Designing a minibinder for a snail phosphatidylethanolamine-binding protein

An arginine on a helix of the target, phosphatidylethanolamine-binding protein from Pomacea canaliculata, offers a binder both a positive charge and a long side chain to lean against. The site also includes a sheet with an exposed edge.

Target sequence: MVKYPGGIDVTPGMVLTPTQVKDKPDVSFNADPDSYYTLIMHGTLSFGEIQHWLVVNIPGGDVTKGEEMTAYRGSGPSEGTGLHRYIFLVYRQSGKQEFDIPLIPFNRRQARRNHKVRTLVVRYGLQELVAGNFYQAEYDDYVPIARSTLVD

Starting binder, 85 residues: QKNGFIEFSKDLQKLNRLFNELLILYDKGKSDDSKEVKKIKKKIIKAAKKVDPKDFKDLLRIVYIIGGSENKSIRKFLKKLKKQR

Backbone model:
């Protein structure tokens, strides 16, 4: 389950606003307590994927105890481009492993560009996709506010 | 009650892995006429018969999101698969 603040439970294809998704959600899924998981959140553009959140080595499904490699940033679709899709994918790892991925802090945008889910899947052997969800969002007045926090 | 998540059975996970292989072949520039693409498409069609139609539809939505917006070959294949089911 993907639950945003304000009692918002995401269902596949739900339309939400950037304001509604500005802060990271609680993510719960049916997890083996002895397993490690990877949570991927990507947004889609006409020419690529943008990484909004990446948490690896999640022990027993408690996302708050995972290693956050890419800090959460909510949706920021450009004005006049209509609805964009934002997807959550949860993979069960074959075991705890080293992820040699650069850390991307909250205030960085450029390093989030040109990501593909399948690249991560191949590089880190993420063979067990256990859960997925997505929502759609288009521009709202929060987008310029969110962009003001970027340094790049 | 479901948590609003699309949940993946083992058969559906296998099907997802096959779609990922197909997308990687297209990334490498392989065409629909190549032996490799034809082989993986046949495996996908066979594996799809083992999964529930609703779960198959949900997987196609995910594949479209993570690969279909950039790639007309996968969009064409997904459209074909939807007609068969």
């Amino acid at each position: 389950m993907v639950k945003y603040p304000g009692g918002i439970d995401v269902t596949p294809g739900m339309v939400l606003t950037p304001t509604q998704v500005k802060d990271k959600p609680d993510v719960s899924f049916n997890a083996d307590p002895d397993s490690y998981y990877t949570l991927i959140m990507h947004g889609t553009l006409s020419f690529g994927e943008i990484q909004h959140w990446l948490v690896v080595n999640i022990p027993g499904g408690d996302v708050t105890k995972g290693e956050e490699m890419t800090a959460y940033r909510g949706s920021g679709p450009s004005e006049g481009t209509g609805l964009h899709r934002y997807i959550f994918l949860v993979y069960r790892q074959s075991g705890k492993q080293e992820f040699d991925i650069p850390l991307i802090p909250f205030n960085r945008r450029q390093a989030r560009r040109n990501h593909k889910v399948r690249t991560l899947v191949v590089r880190y052997g993420l063979q067990e996709l256990v859960a997925g969800n997505f929502y759609q969002a288009e521009y709202d007045d929060y987008v310029p506010i969110a962009r003001s926090t970027l340094v790049d | 009650q479901k948590n609003g998540f699309i949940e993946f059975s083992k058969d559906l996970q296998k099907l997802n892995r096959l779609f990922n292989e197909l997308l990687i072949l297209y990334d490498k520039g392989k065409s629909d006429d190549s032996k490799e693409v034809k082989k993986i498409k046949k495996k996908i069609i066979k594996a799809a018969k083992k999964v529930d139609p609703k779960d198959f539809k949900d997987l196609l939505r995910i594949v479209y999101i993570i690969g279909g917006s950039e790639n007309k070959s996968i969009r064409k294949f997904l459209k074909k698969l939807k007609k068969q089911r």

Nothing here is measured in a lab: structures and outcomes alike are computed. Each candidate modifies the baseline, the best design so far. Edited residues belong to the binder, and the partners they touch belong to the target.

1. Problem: In the binder's first helix, L23 rests against R118, and D27 forms salt bridges with K116 and R118. What do L23→E and D27→Y do? Solution: The candidate ranks far lower, with no reliable pose. Removing the acid that faces these positive charges is a plausible cause.

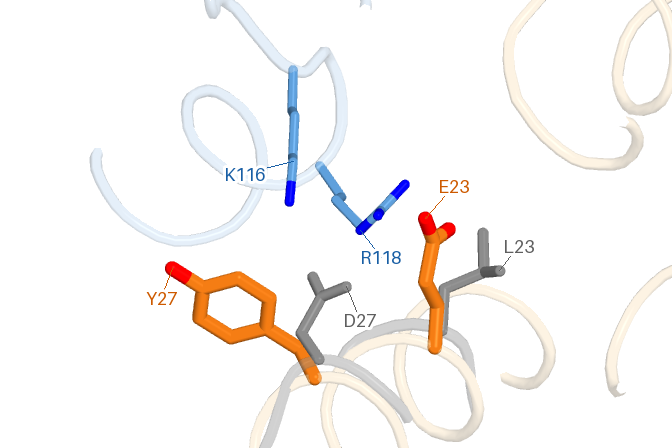
L23→E and D27→Y overlaid on the earlier pose, with old side chains gray, new ones orange, and target K116 and R118 blue. The close-ups each come from a single predicted structure, whose polar contacts are dashed; the text goes by what most predictions agree on, which may be fewer bonds.

2. Problem: F8, on the binder's strand, lies along L129, V130 and A131, while I62, in its third helix, meets I87. How do F8→M and I62→R fare? Solution: Computed binding goes down sharply, and the binder cannot be placed confidently. Either edit could spoil a hydrophobic fit.

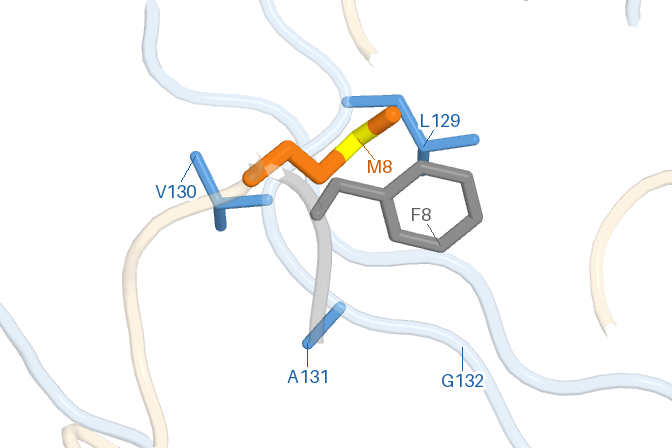
F8→M overlaid on the earlier pose beside target L129 to G132.

3. Problem: L23 touches R118, and loop residue E70 lies against F47 and G48. What follows from L23→V and E70→P? Solution: The modelled interface deteriorates badly. V23 still reaches R118, but P70 has no lasting partner, and binder I66 loses its backbone hydrogen bond to R118. Proline may distort the loop, though valine could share the blame.

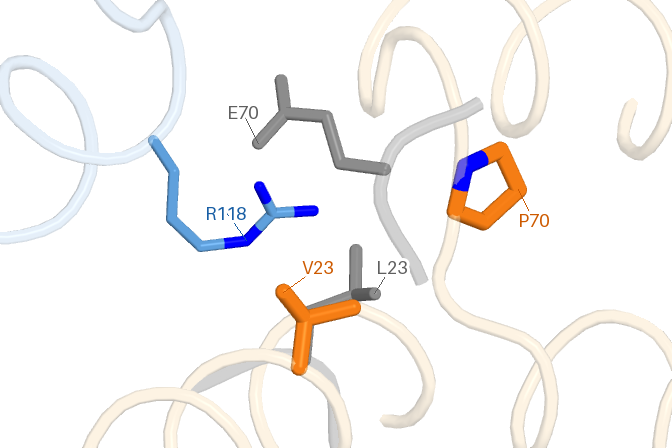
L23→V and E70→P with target R118, the old binder overlaid on the new pose.

4. Problem: I66, in the third helix, touches I87 and V117, and its backbone bonds to R118. What does I66→V change? Solution: It is predicted to strengthen binding and joins the baseline. V66 keeps I87 and the backbone bond but lets go of V117. The smaller side chain may fit more easily, though no new contact explains the gain.

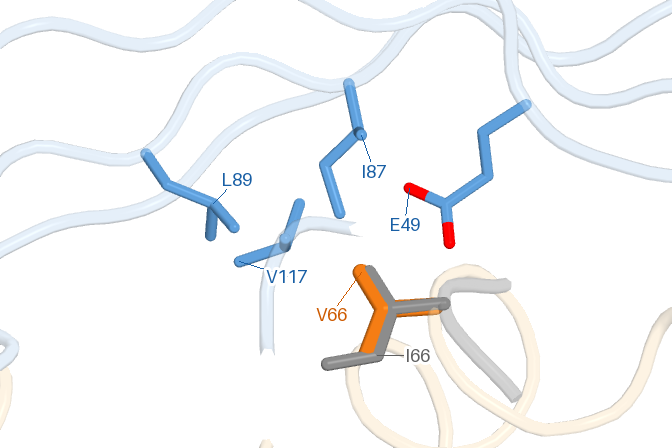
I66→V among target I87, L89 and V117.

5. Problem: Q13, in the first helix, meets E128 and L129, while E70 touches F47 and bonds to G48's backbone. What about Q13→L and E70→D? Solution: The pair is expected to reduce affinity greatly. L13 retains only L129, and D70 pairs with K116, which binder D27 releases. The new salt bridge may merely displace an old one.

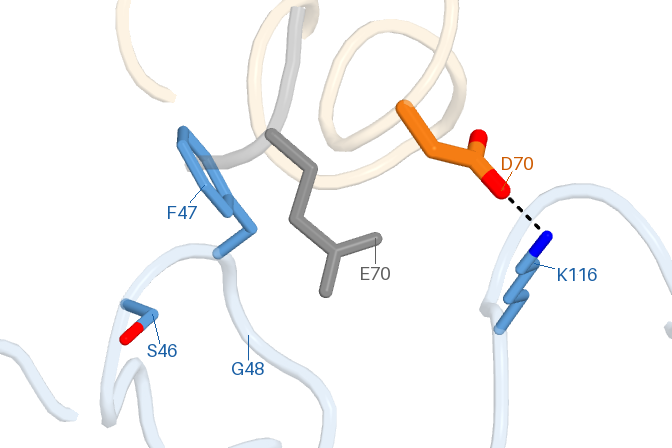
E70→D near target F47, G48 and K116.

6. Problem: Loop residue F5 sits among M1, V2, V27, F29, A131 and N133, and strand residue E7 hydrogen-bonds to N30. How do F5→L and E7→Y compare? Solution: The modelled interface improves, and both edits carry forward. L5 keeps M1, F29 and N133, while Y7 covers F29, N30 and A131 and bonds to N30's backbone. Its ring plausibly supplies packing that glutamate cannot.

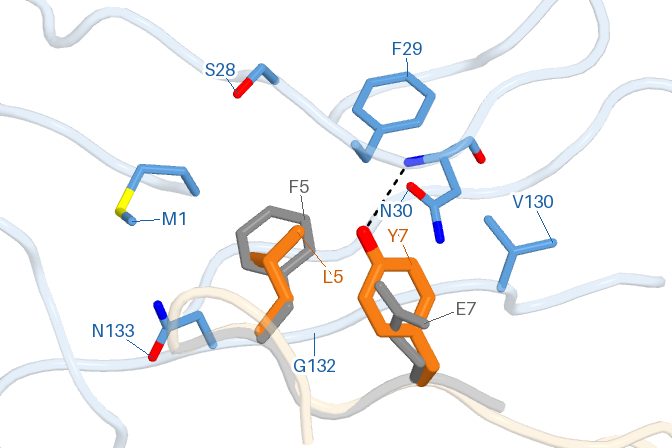
F5→L and E7→Y beside target M1, F29, N30 and N133.

7. Problem: L5 touches M1, F29 and N133, and N16, in the first helix, touches L129. What comes of L5→M and N16→A? Solution: Computed binding goes up, making this the baseline. M5 trades F29 for A131, A16 only grazes L129, and binder N20 reaches R118. Flexible methionine may suit the patch, but neither edit is tested alone.

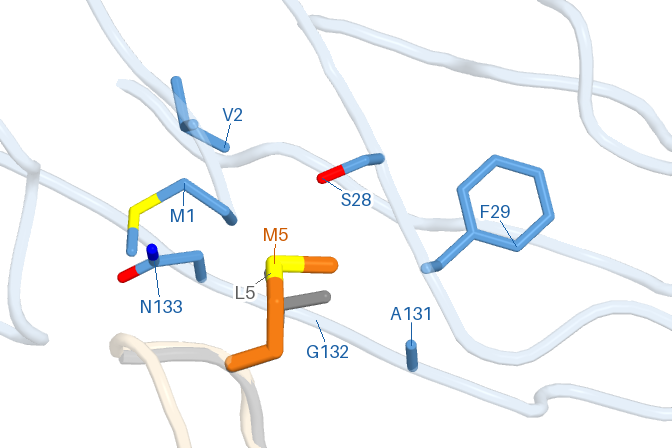
L5→M among target M1, F29, A131 and N133.

8. Problem: I24, in the first helix, contacts R118 and V122, and E70 contacts F47 and G48. What happens with I24→V and E70→D? Solution: The ranking hardly moves, so the baseline stays. V24 just brushes its partners, while D70 forms a salt bridge with R118, perhaps offsetting the looser packing.

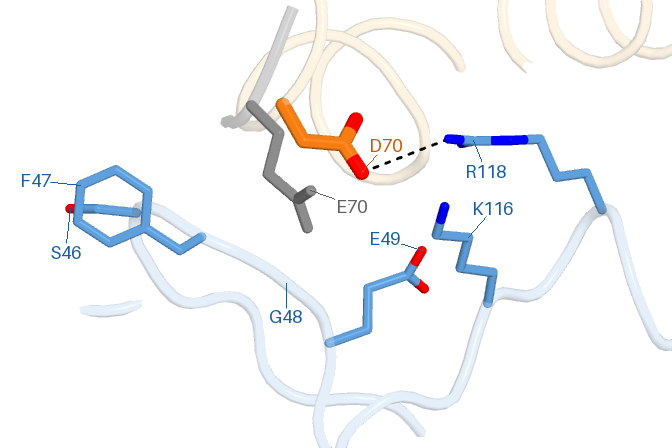
E70→D near target F47, G48 and R118.

9. Problem: Y64, in the third helix, only skims R85. Does Y64→L matter? Solution: It is predicted to weaken binding. L64 has no consistent partner, and binder S69 loses its hydrogen bond to L45's backbone. The contacts explain little here, though tyrosine may support the binder's own shape.

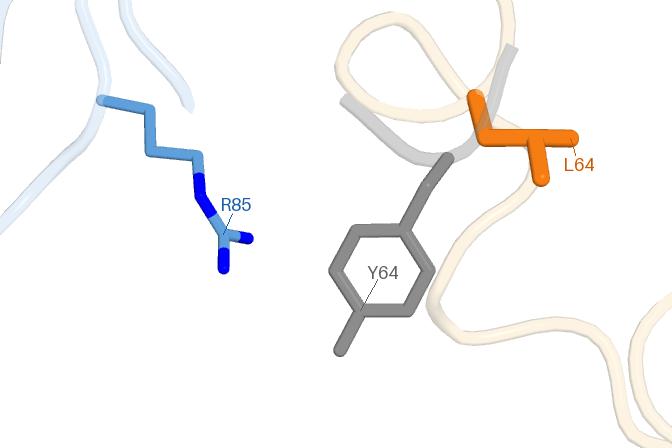
Y64→L beside target R85.

10. Problem: Q13 leans on E128 and L129, and D27 pairs with K116 and R118. Where do Q13→A and D27→R lead? Solution: Computed binding drops steeply, leaving no trustworthy pose. Repulsion between the new arginine and the target's positive patch is a likely contributor.

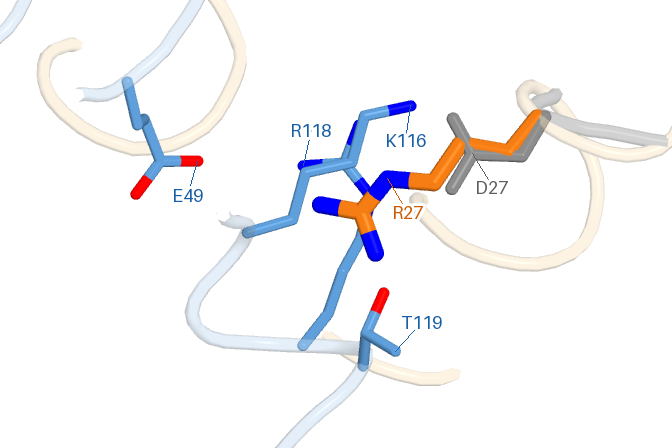
D27→R overlaid on the earlier pose near target K116 and R118.

11. Problem: Strand residue I6 touches P12 and pairs backbone to backbone with G132. What does I6→A do? Solution: This edit alone ranks far lower. A6 scarcely reaches A131 and G132, and binder Y7 loses its bond to N30. Isoleucine's branched bulk probably holds the strand in position.

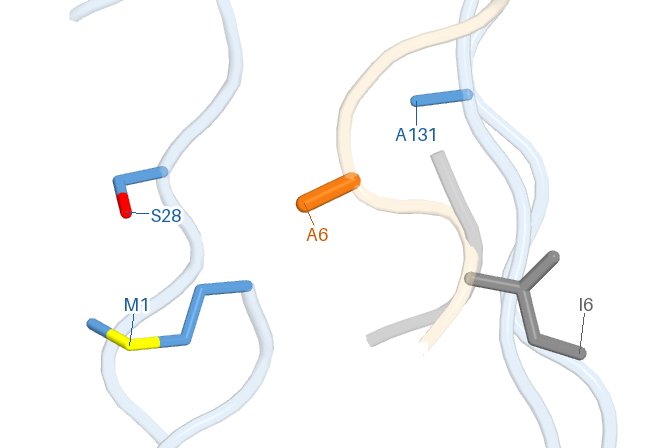
I6→A near target M1, S28 and A131, the old binder overlaid on the new pose.

12. Problem: Y7 covers F29, N30 and A131, and F8 spans L129 to A131, bonding to V130's backbone. How do Y7→A and F8→E fare? Solution: The modelled interface deteriorates severely, and the pose shifts. A7 has just a backbone bond to N30, and E8 finds no stable partner. Losing both rings likely unseats the strand.

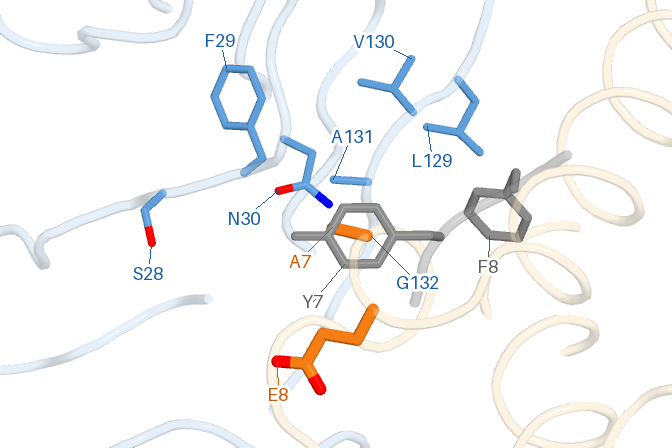
Y7→A and F8→E beside target F29, N30 and L129 to G132.

13. Problem: Loop residue G4 bonds through its backbone to N133, and I65, in the third helix, sits against R85, I87 and F134. What about G4→N and I65→P? Solution: They are expected to reduce affinity. N4 keeps the bond, while P65 touches T44 and I87 but leaves R85 and F134. Proline may also strain the helix.

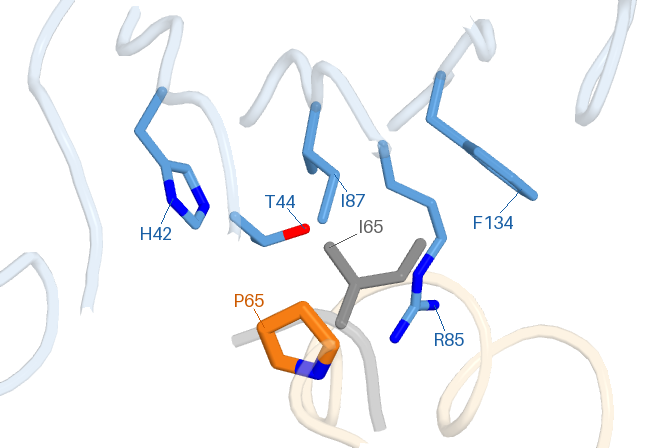
I65→P among target T44, R85, I87 and F134.

14. Problem: Y7 lies over F29, N30 and A131. What does Y7→A do by itself? Solution: Computed binding goes down heavily. A7 merely grazes V130, suggesting that tyrosine's packing and hydrogen bond anchor this stretch even with F8 present.

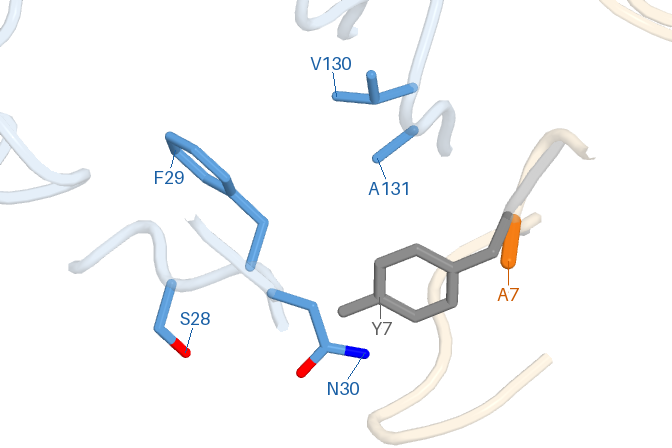
Y7→A near target F29, N30, V130 and A131.

15. Problem: L23 rests against R118. How does L23→E fare alone? Solution: It ranks lower. E23 touches R118 without forming a salt bridge, and binder D27 loses its pairing with K116. This position seems better suited to nonpolar contact with the arginine than to another charge.

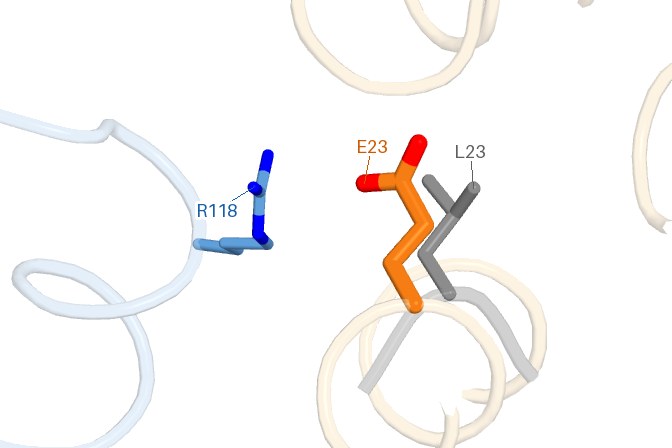
L23→E beside target R118.

16. Problem: G4 bonds to N133, and I65 meets R85, I87 and F134. What follows from G4→F and I65→M? Solution: They are predicted to weaken binding greatly. M65 keeps its partners and adds T44, but the pose shifts, F4 moves to D9, and binder Y7 leaves F29 and A131. The loop may lack room for a ring.

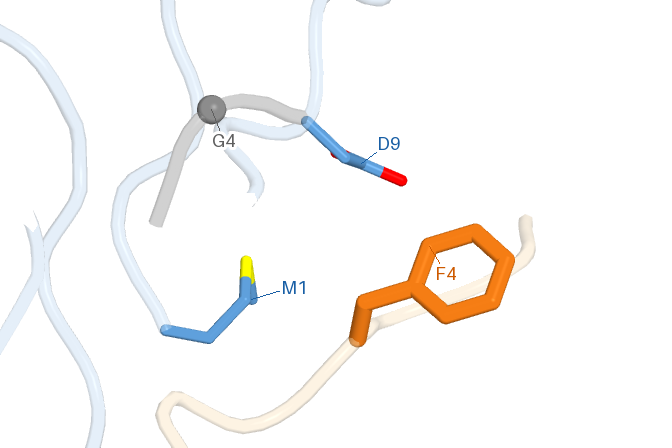
G4→F near target M1 and D9, the old binder overlaid on the new pose.

17. Problem: E70 lies against F47 and G48. What is the effect of E70→D alone? Solution: Computed binding is essentially unchanged, and the baseline stands. D70 only brushes S46, F47, G48 and R118. That tolerance points toward Q13→L as the trouble in candidate 5, although the baseline there differs.

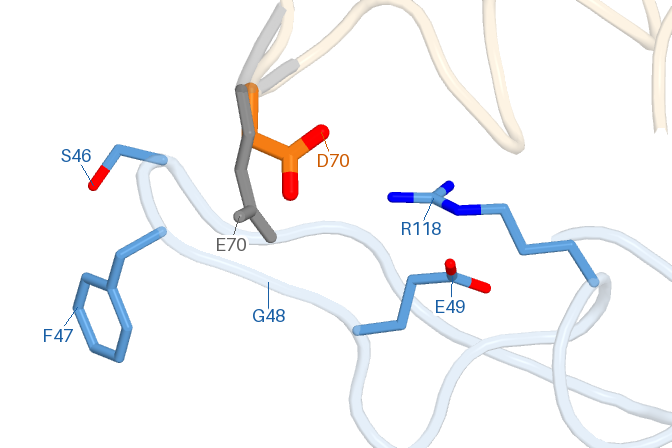
E70→D near target S46, F47, G48 and R118.

18. Problem: M5 touches M1, A131 and N133, while K10, in the first helix, pairs with E128 close to positive R92. What do M5→K and K10→Q bring? Solution: The candidate ranks much lower. Neither new residue holds a contact, and binder F8 loses its backbone bond to V130. A charge in the largely nonpolar patch, the missing salt bridge, or both may be responsible.

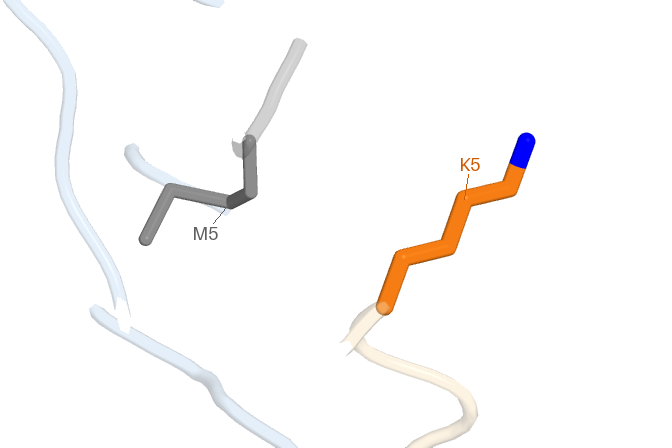
M5→K, with the old binder overlaid on the new pose.

19. Problem: I65 contacts R85, I87 and F134, and E70 contacts F47 and G48. How do I65→V and E70→Y compare? Solution: The modelled interface holds level, and neither edit is kept. V65 retains its partners, while Y70 spreads across S46 to E49 and hydrogen-bonds to E49 and R118. Extra contacts at this loop apparently add little.

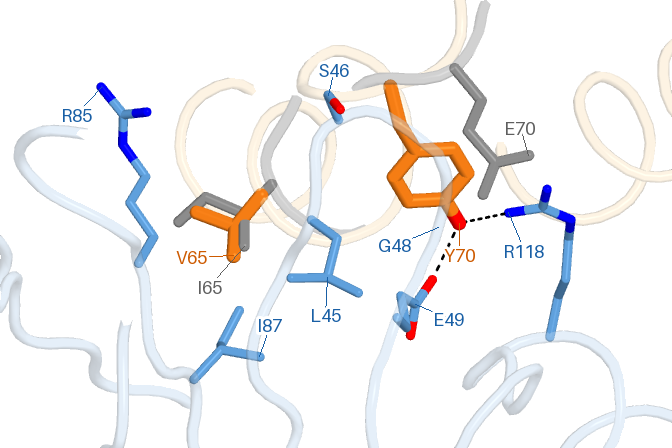
I65→V and E70→Y near target E49, R85, I87 and R118.

The best design is candidate 7, which ranks far higher than the start and carries F5→M, E7→Y, N16→A and I66→V.

Final sequence: QKNGMIYFSKDLQKLARLFNELLILYDKGKSDDSKEVKKIKKKIIKAAKKVDPKDFKDLLRIVYIVGGSENKSIRKFLKKLKKQR

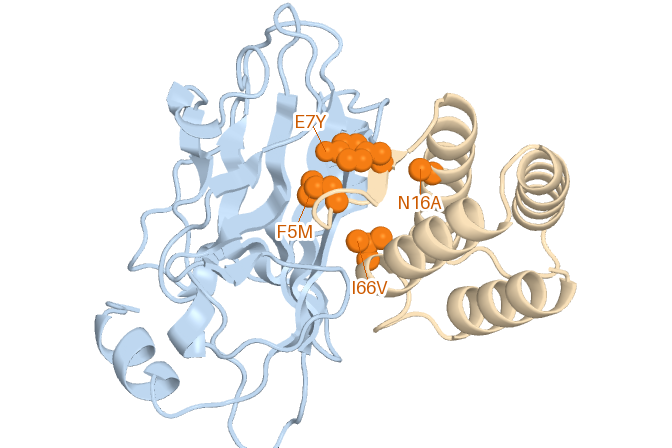
The final complex, with the target pale blue, the binder pale orange, and side chains that differ from the start as orange spheres.

The predictions favor a binder strand that pairs with the backbone of target V130 and G132 and carries substantial side chains. Binder I6 and Y7 have the clearest support, since alanine at either is very costly. Paired edits also suggest keeping a small residue at position 4, a flexible nonpolar one at 5 and a ring at 8.

Around target R118, the predictions favor nonpolar L23 and acidic D27 on the binder, with Q13 retained farther along that helix, against target E128 and L129. Binder I62, I65 and V66 supply branched hydrophobic side chains over target I87, and Y64 is preferred to leucine despite its faint contact. Binder position 70 accepts glutamate, aspartate or tyrosine. The changes to avoid, several seen only in pairs, are charges at binder positions 5, 8, 23 and 62, loss of the acid at 27, and proline at 65 or 70.